# Antibody Fv variants against a BlaI/MecI/CopY family regulator

The target is a BlaI/MecI/CopY family transcriptional regulator from Bacillota: MGDAKLGLVETHFAEIIWAHEPIGSRELAEICSRELNWKRPTTYNVLRKLCEKGIFQNVKGVVSSVLSREEYYGMQGEEFVEEAFRGSLPAFIAAFTSRKQLSDKEIAEIMNIINGEKG

The starting Fv, numbered sequentially along each chain (H: marks heavy, L: marks light, and target residues have no prefix), is: VH: QITLKESGPTLVKPTQTLTLTCTVSGFSLTSNEVNWIRQPPGKALEWLGVIFSSGFKSYNAAFMSRLTITKDNSKNQVVLTMNNMDPVDTATYYCARADEEGEMTVFGYWGQGTLVTVSS VL: DIQMTQSPSSLSASVGDRVTITCKASQDIDKYLAWYQQKPGKAPKLLIYDASKRHTGVPDRFSGSGYGTDFTFTISSLQPEDIATYFCQQDVLRGLTFGQGTKLEIK

Computed backbone of the complex, before any changes:
Amino acid sequence: MGDAKLGLVETHFAEIIWAHEPIGSRELAEICSRELNWKRPTTYNVLRKLCEKGIFQNVKGVVSSVLSREEYYGMQGEEFVEEAFRGSLPAFIAAFTSRKQLSDKEIAEIMNIINGEKG
Amino acid sequence: QITLKESGPTLVKPTQTLTLTCTVSGFSLTSNEVNWIRQPPGKALEWLGVIFSSGFKSYNAAFMSRLTITKDNSKNQVVLTMNNMDPVDTATYYCARADEEGEMTVFGYWGQGTLVTVSS
Amino acid sequence: DIQMTQSPSSLSASVGDRVTITCKASQDIDKYLAWYQQKPGKAPKLLIYDASKRHTGVPDRFSGSGYGTDFTFTISSLQPEDIATYFCQQDVLRGLTFGQGTKLEIK
């Protein structure tokens, strides 16, 4: 799972897919030509690489995610907490809130999420 | 059976707007794209543009200031509009469905084409 | 835009002859070149894609090769029904482009 990490350019490409899926591979190549200035073979090669990483799939020319955007960034966040905070989510939250004040609305929303995980 | 057929005027005067309709059968515009391609007499084919199933459009840069492609999924129609016609725009106009072969876009299904003459 | 230049512009050959047509791209297009046959008054018909792969139903006498900027289309043994104009096409970058064509006639 750690091997699914995307570089900067791959992340821009992934964001395009997550924003447009399900999408035909030719339409994706046209969008990438406009937004990334990519040649068509470049788009297909990067798509193949990300499919091999298990992030996306291409079924009969229709591209869709295997990992949702939320799942991908959740995994990146988990890896960050593991590496920088020895897996301690409370330690991460303490460091984060020492710098950024949470609103009452944010606290309530976080508490609802945590209580739902217990359910 | 997959078919495409172009219809519209065969004679247009300079500066007028050309409107051509591509009527498709045997496939759905909600899951397939349609391209417009023209061929001036005795010259190379020129790709004009595409409308994808989503409604996203891409145009050849040389024509994009004069070109509009629209569609009506329920009528199985794709419409090409080209403004400010000039005698150099005289050509046979085709609509075509693109397919992917290997890692290429190719055009496996074509209409019969319609010759549009631009003259005074 | 990538320009596609074909040679020769016209060609006359006898039935049974080996016919060779070339296409040169102004920029590197890897293997991403297609060949079409167009008979008079008809829309083009796909023959070859990815430089060398035959489309379904295309006779074995038609073949292609090349990579980068220089591509070759070959008819190994010319048949009477092969009278046509032949075009190359690239799709590596926006604005697909076609070669100007090679008109093939039989002596």

All structures and effects on binding here are computational predictions and have not been measured experimentally.

## CDR-L3 and the heavy-chain loops

The first mutant, L:V92D, ranks far lower than the starting design, which serves as the reference until a mutant outranks it. In CDR-L3, L:V92 rests against K39 and P41 while its backbone hydrogen-bonds to the backbone of R40. Aspartate might seem a natural partner for this basic stretch, yet the mutant cannot be placed reliably on the target. A likely reason is that the side chain meets nonpolar surfaces, the proline ring and the lysine's carbon chain, where a carboxylate would shed water with little in return.

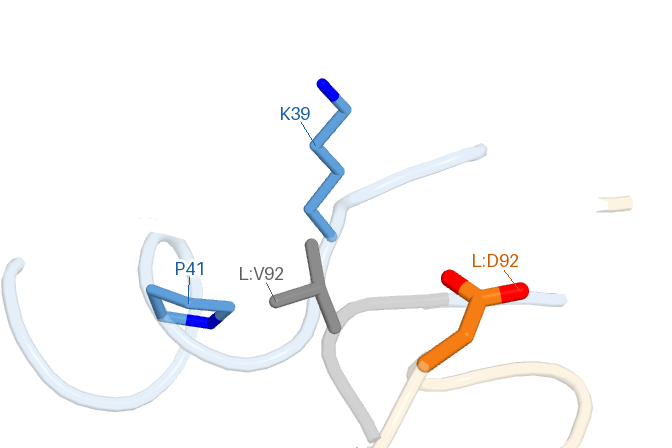
L:V92D is overlaid on the reference pose near K39 and P41, with the old side chain in gray, the new one in orange and target residues in blue. Only one of the repeated predictions is pictured each time, with dashes for its possible hydrogen bonds; some don't hold up in repeat predictions, and the text doesn't count them.

One position earlier, L:D91G is predicted to bind worse. L:D91 lies against R40 and forms a salt bridge with it. Glycine has no side chain to do either, and it may also loosen the loop. The mutant's pose is uncertain, so the importance of the charge pair is an inference from the reference.

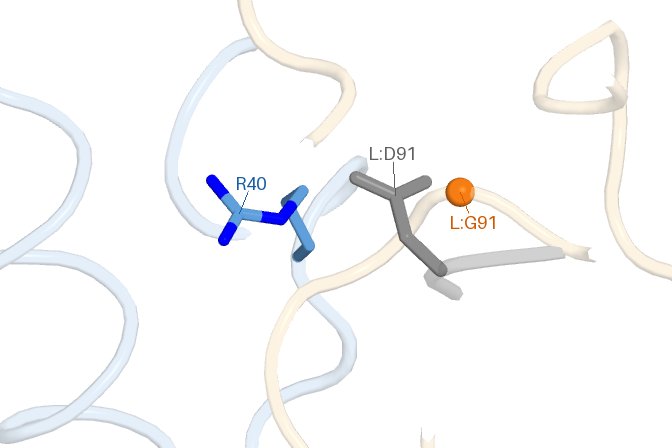
L:D91G is shown beside R40, with the mutant overlaid on the reference pose.

Combining H:S54I with L:V92Q is predicted to be very damaging. In the reference, H:S54 of CDR-H2 hydrogen-bonds to E27, which an isoleucine side chain cannot do. Glutamine meanwhile brings a longer, polar group to the spot where L:V92 meets K39 and P41. No dependable pose emerges, and either mutation could be responsible.

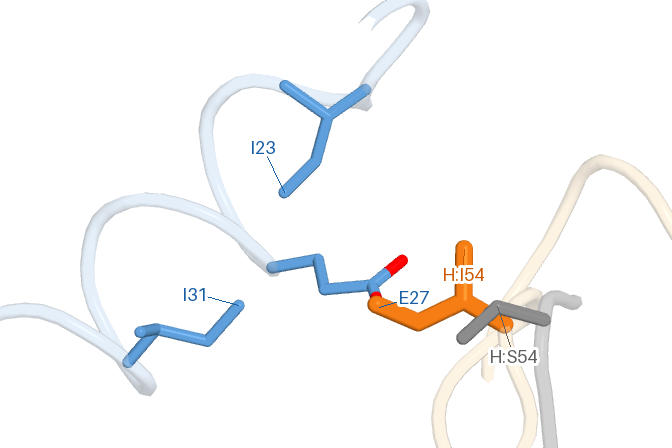
H:S54I is overlaid on the reference pose, near I23, E27 and I31.

The mutant carrying H:E103Y and L:D91F ranks far lower. H:E103, in CDR-H3, leans on Y44 and forms a salt bridge with R48, much as L:D91 does with R40. Aromatic rings can stack on arginine, but here they add bulk while removing negative charge opposite basic residues. That may be why the model finds no convincing arrangement.

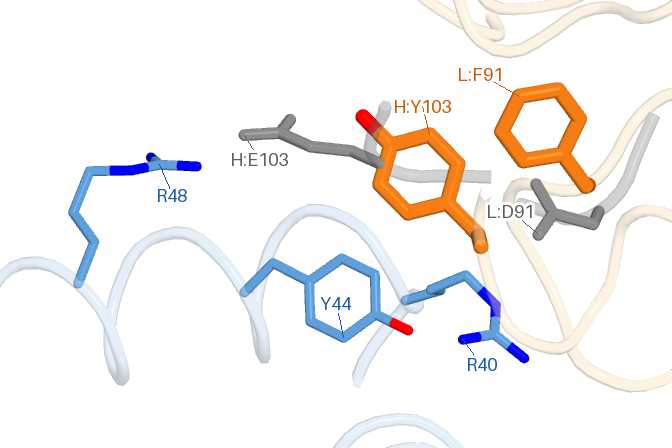
H:E103Y and L:D91F are overlaid on the reference pose, with R40, Y44 and R48.

With H:S58R and H:T105F, the Fv is predicted to bind much worse. Both original residues are small and carry a hydroxyl: H:S58 in CDR-H2 hydrogen-bonds to E30 and R34, and H:T105 in CDR-H3 touches and hydrogen-bonds to R26. Their much larger replacements may crowd the interface, although the pose is too uncertain to show this.

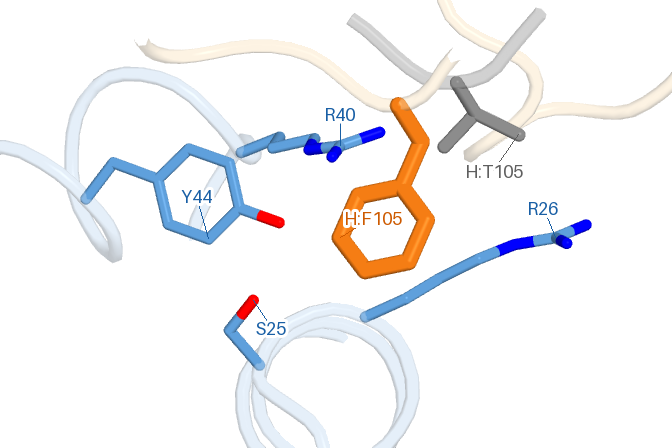
H:T105F is shown with S25, R26, R40 and Y44.

Back in CDR-L3, L:L93F ranks higher and becomes the reference. Leucine contacts only K39, whereas phenylalanine spreads across N37, W38 and K39. A backbone hydrogen bond also appears between H:E103 and R40. Because the mutation comes alone, the gain belongs to it, probably because a broad, flat ring covers this target loop more fully.

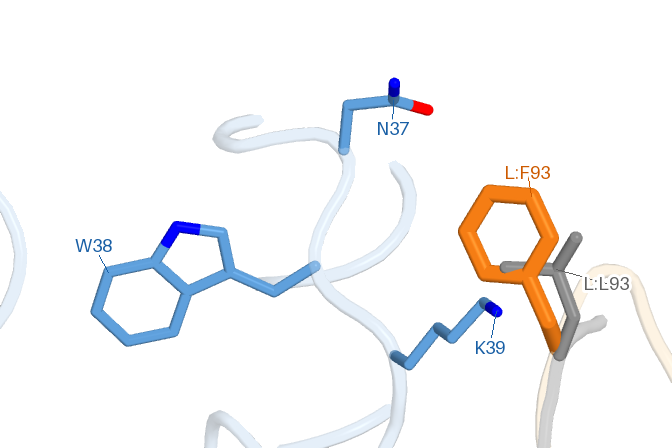
L:L93F is shown next to N37, W38 and K39.

## The heavy chain and the helix bearing R26, E27 and E30

Together, H:E33D, H:F52Y and L:D91S are predicted to be damaging. The Fv adopts a different pose. H:E33, in CDR-H1, forms a salt bridge with R26, but the shorter aspartate has no lasting contact. The ring at H:52 leaves R26, E27 and E30 for R34, and L:S91 makes a backbone hydrogen bond to N37 in place of the salt bridge to R40. Weaker pairing with the arginines plausibly lets the Fv shift, so this result says little about tyrosine itself.

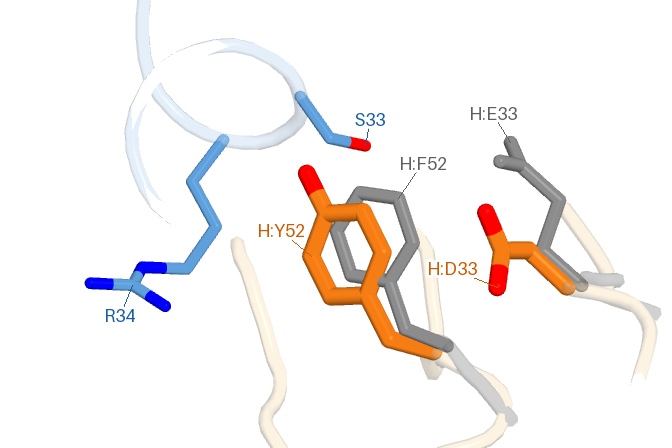
H:F52Y and H:E33D are shown with S33 and R34, with the reference binder overlaid on the new pose.

The pair H:F56Y and H:G102S is predicted to be advantageous, and both mutations enter the reference. In CDR-H2, tyrosine keeps the ring's contacts with E27 and I31 and adds a hydrogen bond to R34. In CDR-H3, H:S102 makes a backbone hydrogen bond to R26, where glycine has no consistent contact. Nearby, the backbone hydrogen bond of H:E103 moves from R40 to Y44, and H:E100 loses its bond to Y44. Replacing glycine may steady the loop, but the two contributions cannot be separated.

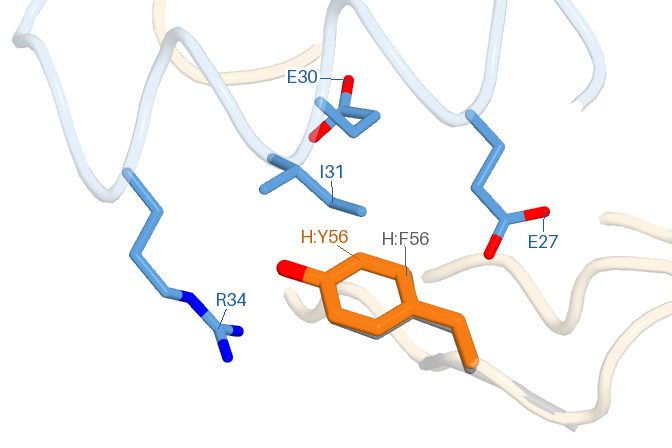
H:F56Y is shown among E27, E30, I31 and R34.

H:S54N with H:S58R ranks far lower. The new contacts look reasonable: H:N54 has a backbone hydrogen bond to E27, and H:R58 replaces serine's hydrogen bond to E30 with a salt bridge. Other contacts appear too, including H:S53 with E27 and H:E101 with K60. However, packing is lost between H:F52 and R26, H:Y56 and E27, and L:V92 and K39. Both mutants containing H:S58R fare badly, which suggests, without isolating the cause, that accommodating arginine costs more than its salt bridge returns.

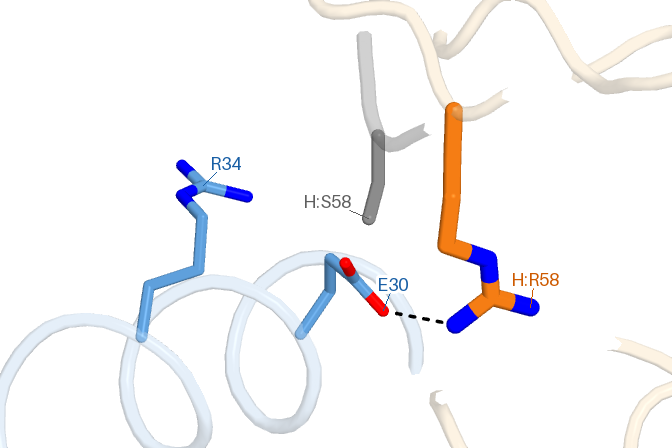
H:S58R is shown with E30 and R34.

The triple mutant H:Y56F, H:T105I and L:V92S is predicted to bind worse. H:F56 lies against E27, E30, I31 and R34 but gives up the hydrogen bond to R34. L:S92 preserves the backbone bond to R40 while losing valine's packing against K39 and P41. At H:105, either residue only grazes R26 and R40. The salt bridge from H:E103 to R48 also disappears, and added packing by L:D30 and L:Y32 apparently does not compensate.

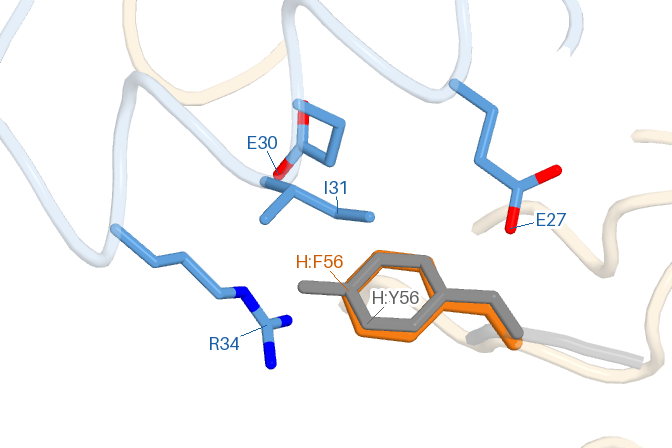
H:Y56F is shown alongside E27, E30, I31 and R34.

Introducing H:F52Y, H:Y56A and H:S102R gives a mutant that ranks higher, and all three are carried forward. Here H:Y52 stays on R26, E27 and E30, just as phenylalanine does, and H:R102 retains the backbone hydrogen bond to R26. H:A56 only brushes E27, surrendering the contacts with I31 and R34, while H:E101 gains contact with K60. These changes do not readily explain the improvement. They do show that a ring at H:56 is dispensable in this combination.

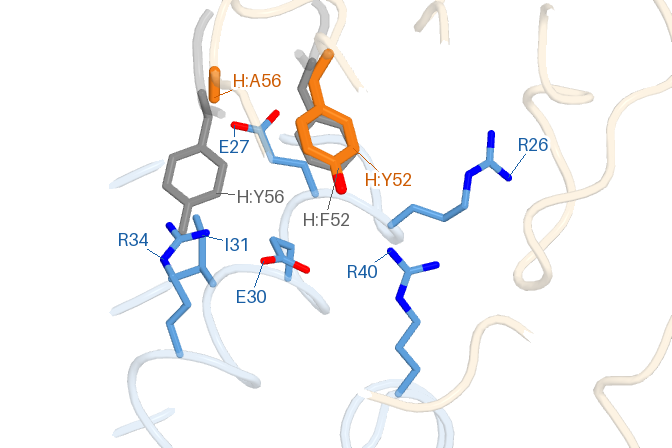
H:F52Y and H:Y56A are shown with R26, E27, E30, I31, R34 and R40.

## H:52 and the residues facing R40 to R48

The combination of H:Y52N, H:E103M and L:D91K is predicted to be severely damaging. Asparagine removes the ring that covers R26, E27 and E30. Methionine cannot reproduce glutamate's salt bridge to R48, and lysine puts a positive charge where aspartate pairs with R40. Without a trustworthy pose these explanations remain inferences, though they agree with the earlier mutants that replace L:D91 or H:E103.

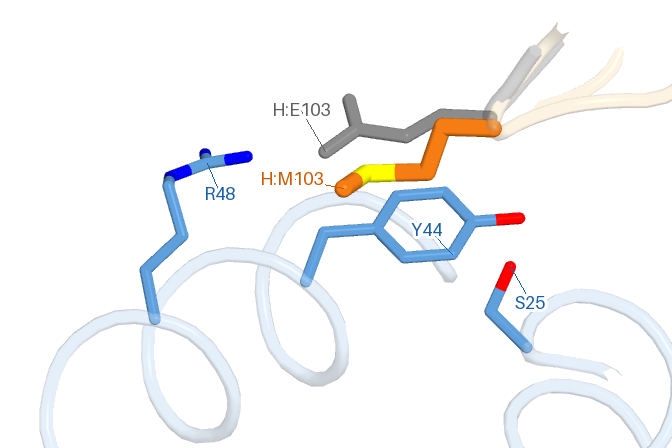
H:E103M is overlaid on the reference pose, near S25, Y44 and R48.

A mutant with H:Y52Q, H:A56N and L:Y32M ranks far below the reference. H:Q52 still touches E27 but no longer R26 or E30. The other positions show no obvious loss: H:N56 contacts and hydrogen-bonds to E27, and in CDR-L1, L:M32 meets P41 and Y44 as tyrosine does. H:T105 even gains a hydrogen bond to R26. The missing ring at H:52 is the most visible suspect, although flexible methionine may also fit its partners less well than a rigid ring.

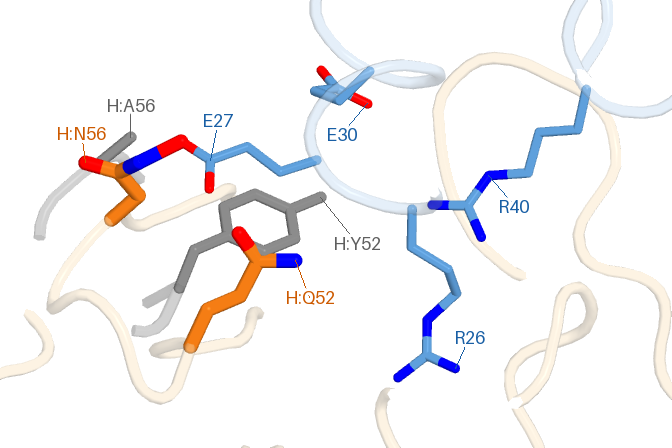
H:Y52Q and H:A56N are shown with R26, E27, E30 and R40.

## Polar positions in CDR-H2 and CDR-H3

H:S54T and H:S58A together are predicted to be tolerated, ranking about level with the reference, which stays unchanged. Threonine keeps the hydrogen bond to E27 and adds packing against it. Alanine remains against E30 but loses the hydrogen bond. Both changes may be minor, or a gain at one position may offset a loss at the other.

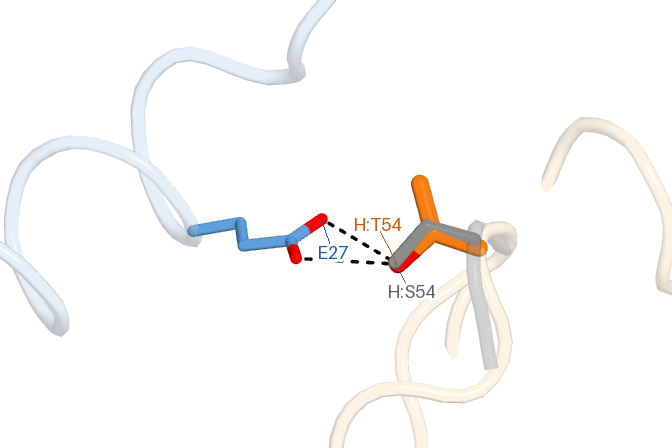
H:S54T is shown beside E27.

H:R102N leaves predicted binding about the same and is not carried forward. Asparagine makes the backbone hydrogen bond to R26 also seen with arginine and serine. This suggests that the position works mainly through its backbone, and that arginine's charge adds little.

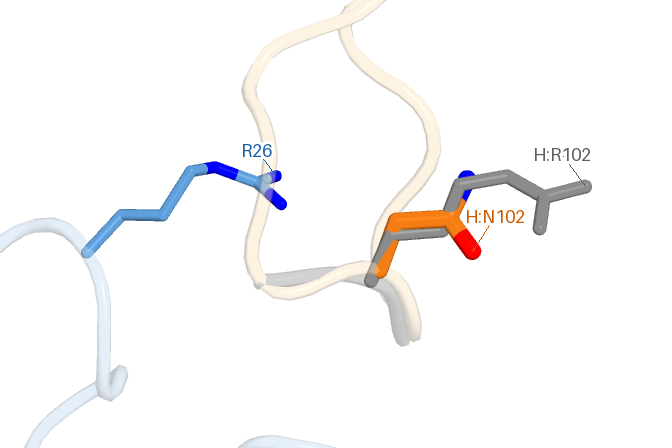
H:R102N is shown beside R26.

## The interface as a whole

The best design of the series carries H:F52Y, H:F56A, H:G102R and L:L93F relative to the starting Fv. It ranks far higher than the start, and its interface is modeled with confidence.

Its sequence is: VH: QITLKESGPTLVKPTQTLTLTCTVSGFSLTSNEVNWIRQPPGKALEWLGVIYSSGAKSYNAAFMSRLTITKDNSKNQVVLTMNNMDPVDTATYYCARADEEREMTVFGYWGQGTLVTVSS VL: DIQMTQSPSSLSASVGDRVTITCKASQDIDKYLAWYQQKPGKAPKLLIYDASKRHTGVPDRFSGSGYGTDFTFTISSLQPEDIATYFCQQDVFRGLTFGQGTKLEIK

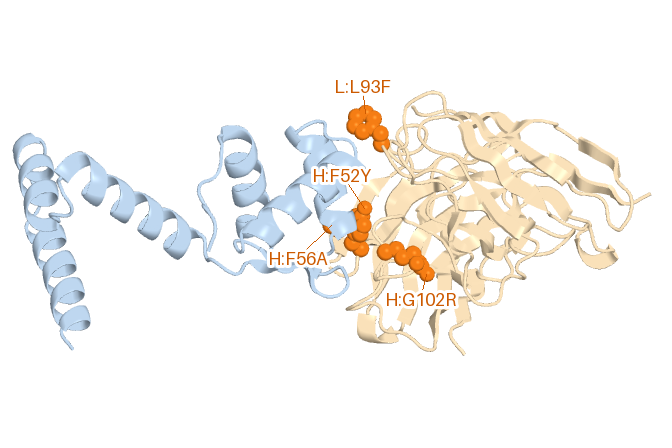
The whole final complex is shown with the target in pale blue, the binder in pale orange and the side chains that differ from the start as orange spheres.

For this target, the predictions favor acidic side chains opposite the arginines: H:E33 at R26, L:D91 at R40 and H:E103 at R48. Every mutant that alters one of them ranks lower, though only L:D91 is changed on its own.

Around these charge pairs, they favor well-fitted packing. The clearest cases are phenylalanine at L:93, covering N37 to K39, and compact, nonpolar valine at L:92, against K39 and P41. Combined mutations also point to an aromatic ring at H:52, over R26, E27 and E30. Small residues appear to suit H:54 and H:58, with serine or threonine at H:54 bonding to E27. There is more freedom at H:56, where alanine can serve, and at H:102, where several residues keep the backbone bond to R26.

The predictions argue against removing or reversing the acidic charges, making L:92 polar or charged, trading the H:52 ring for an amide, and putting bulky residues at H:58 or H:105. Nor do they reliably reward a new hydrogen bond or salt bridge, since several mutants gain one, lose packing elsewhere and are predicted to bind worse.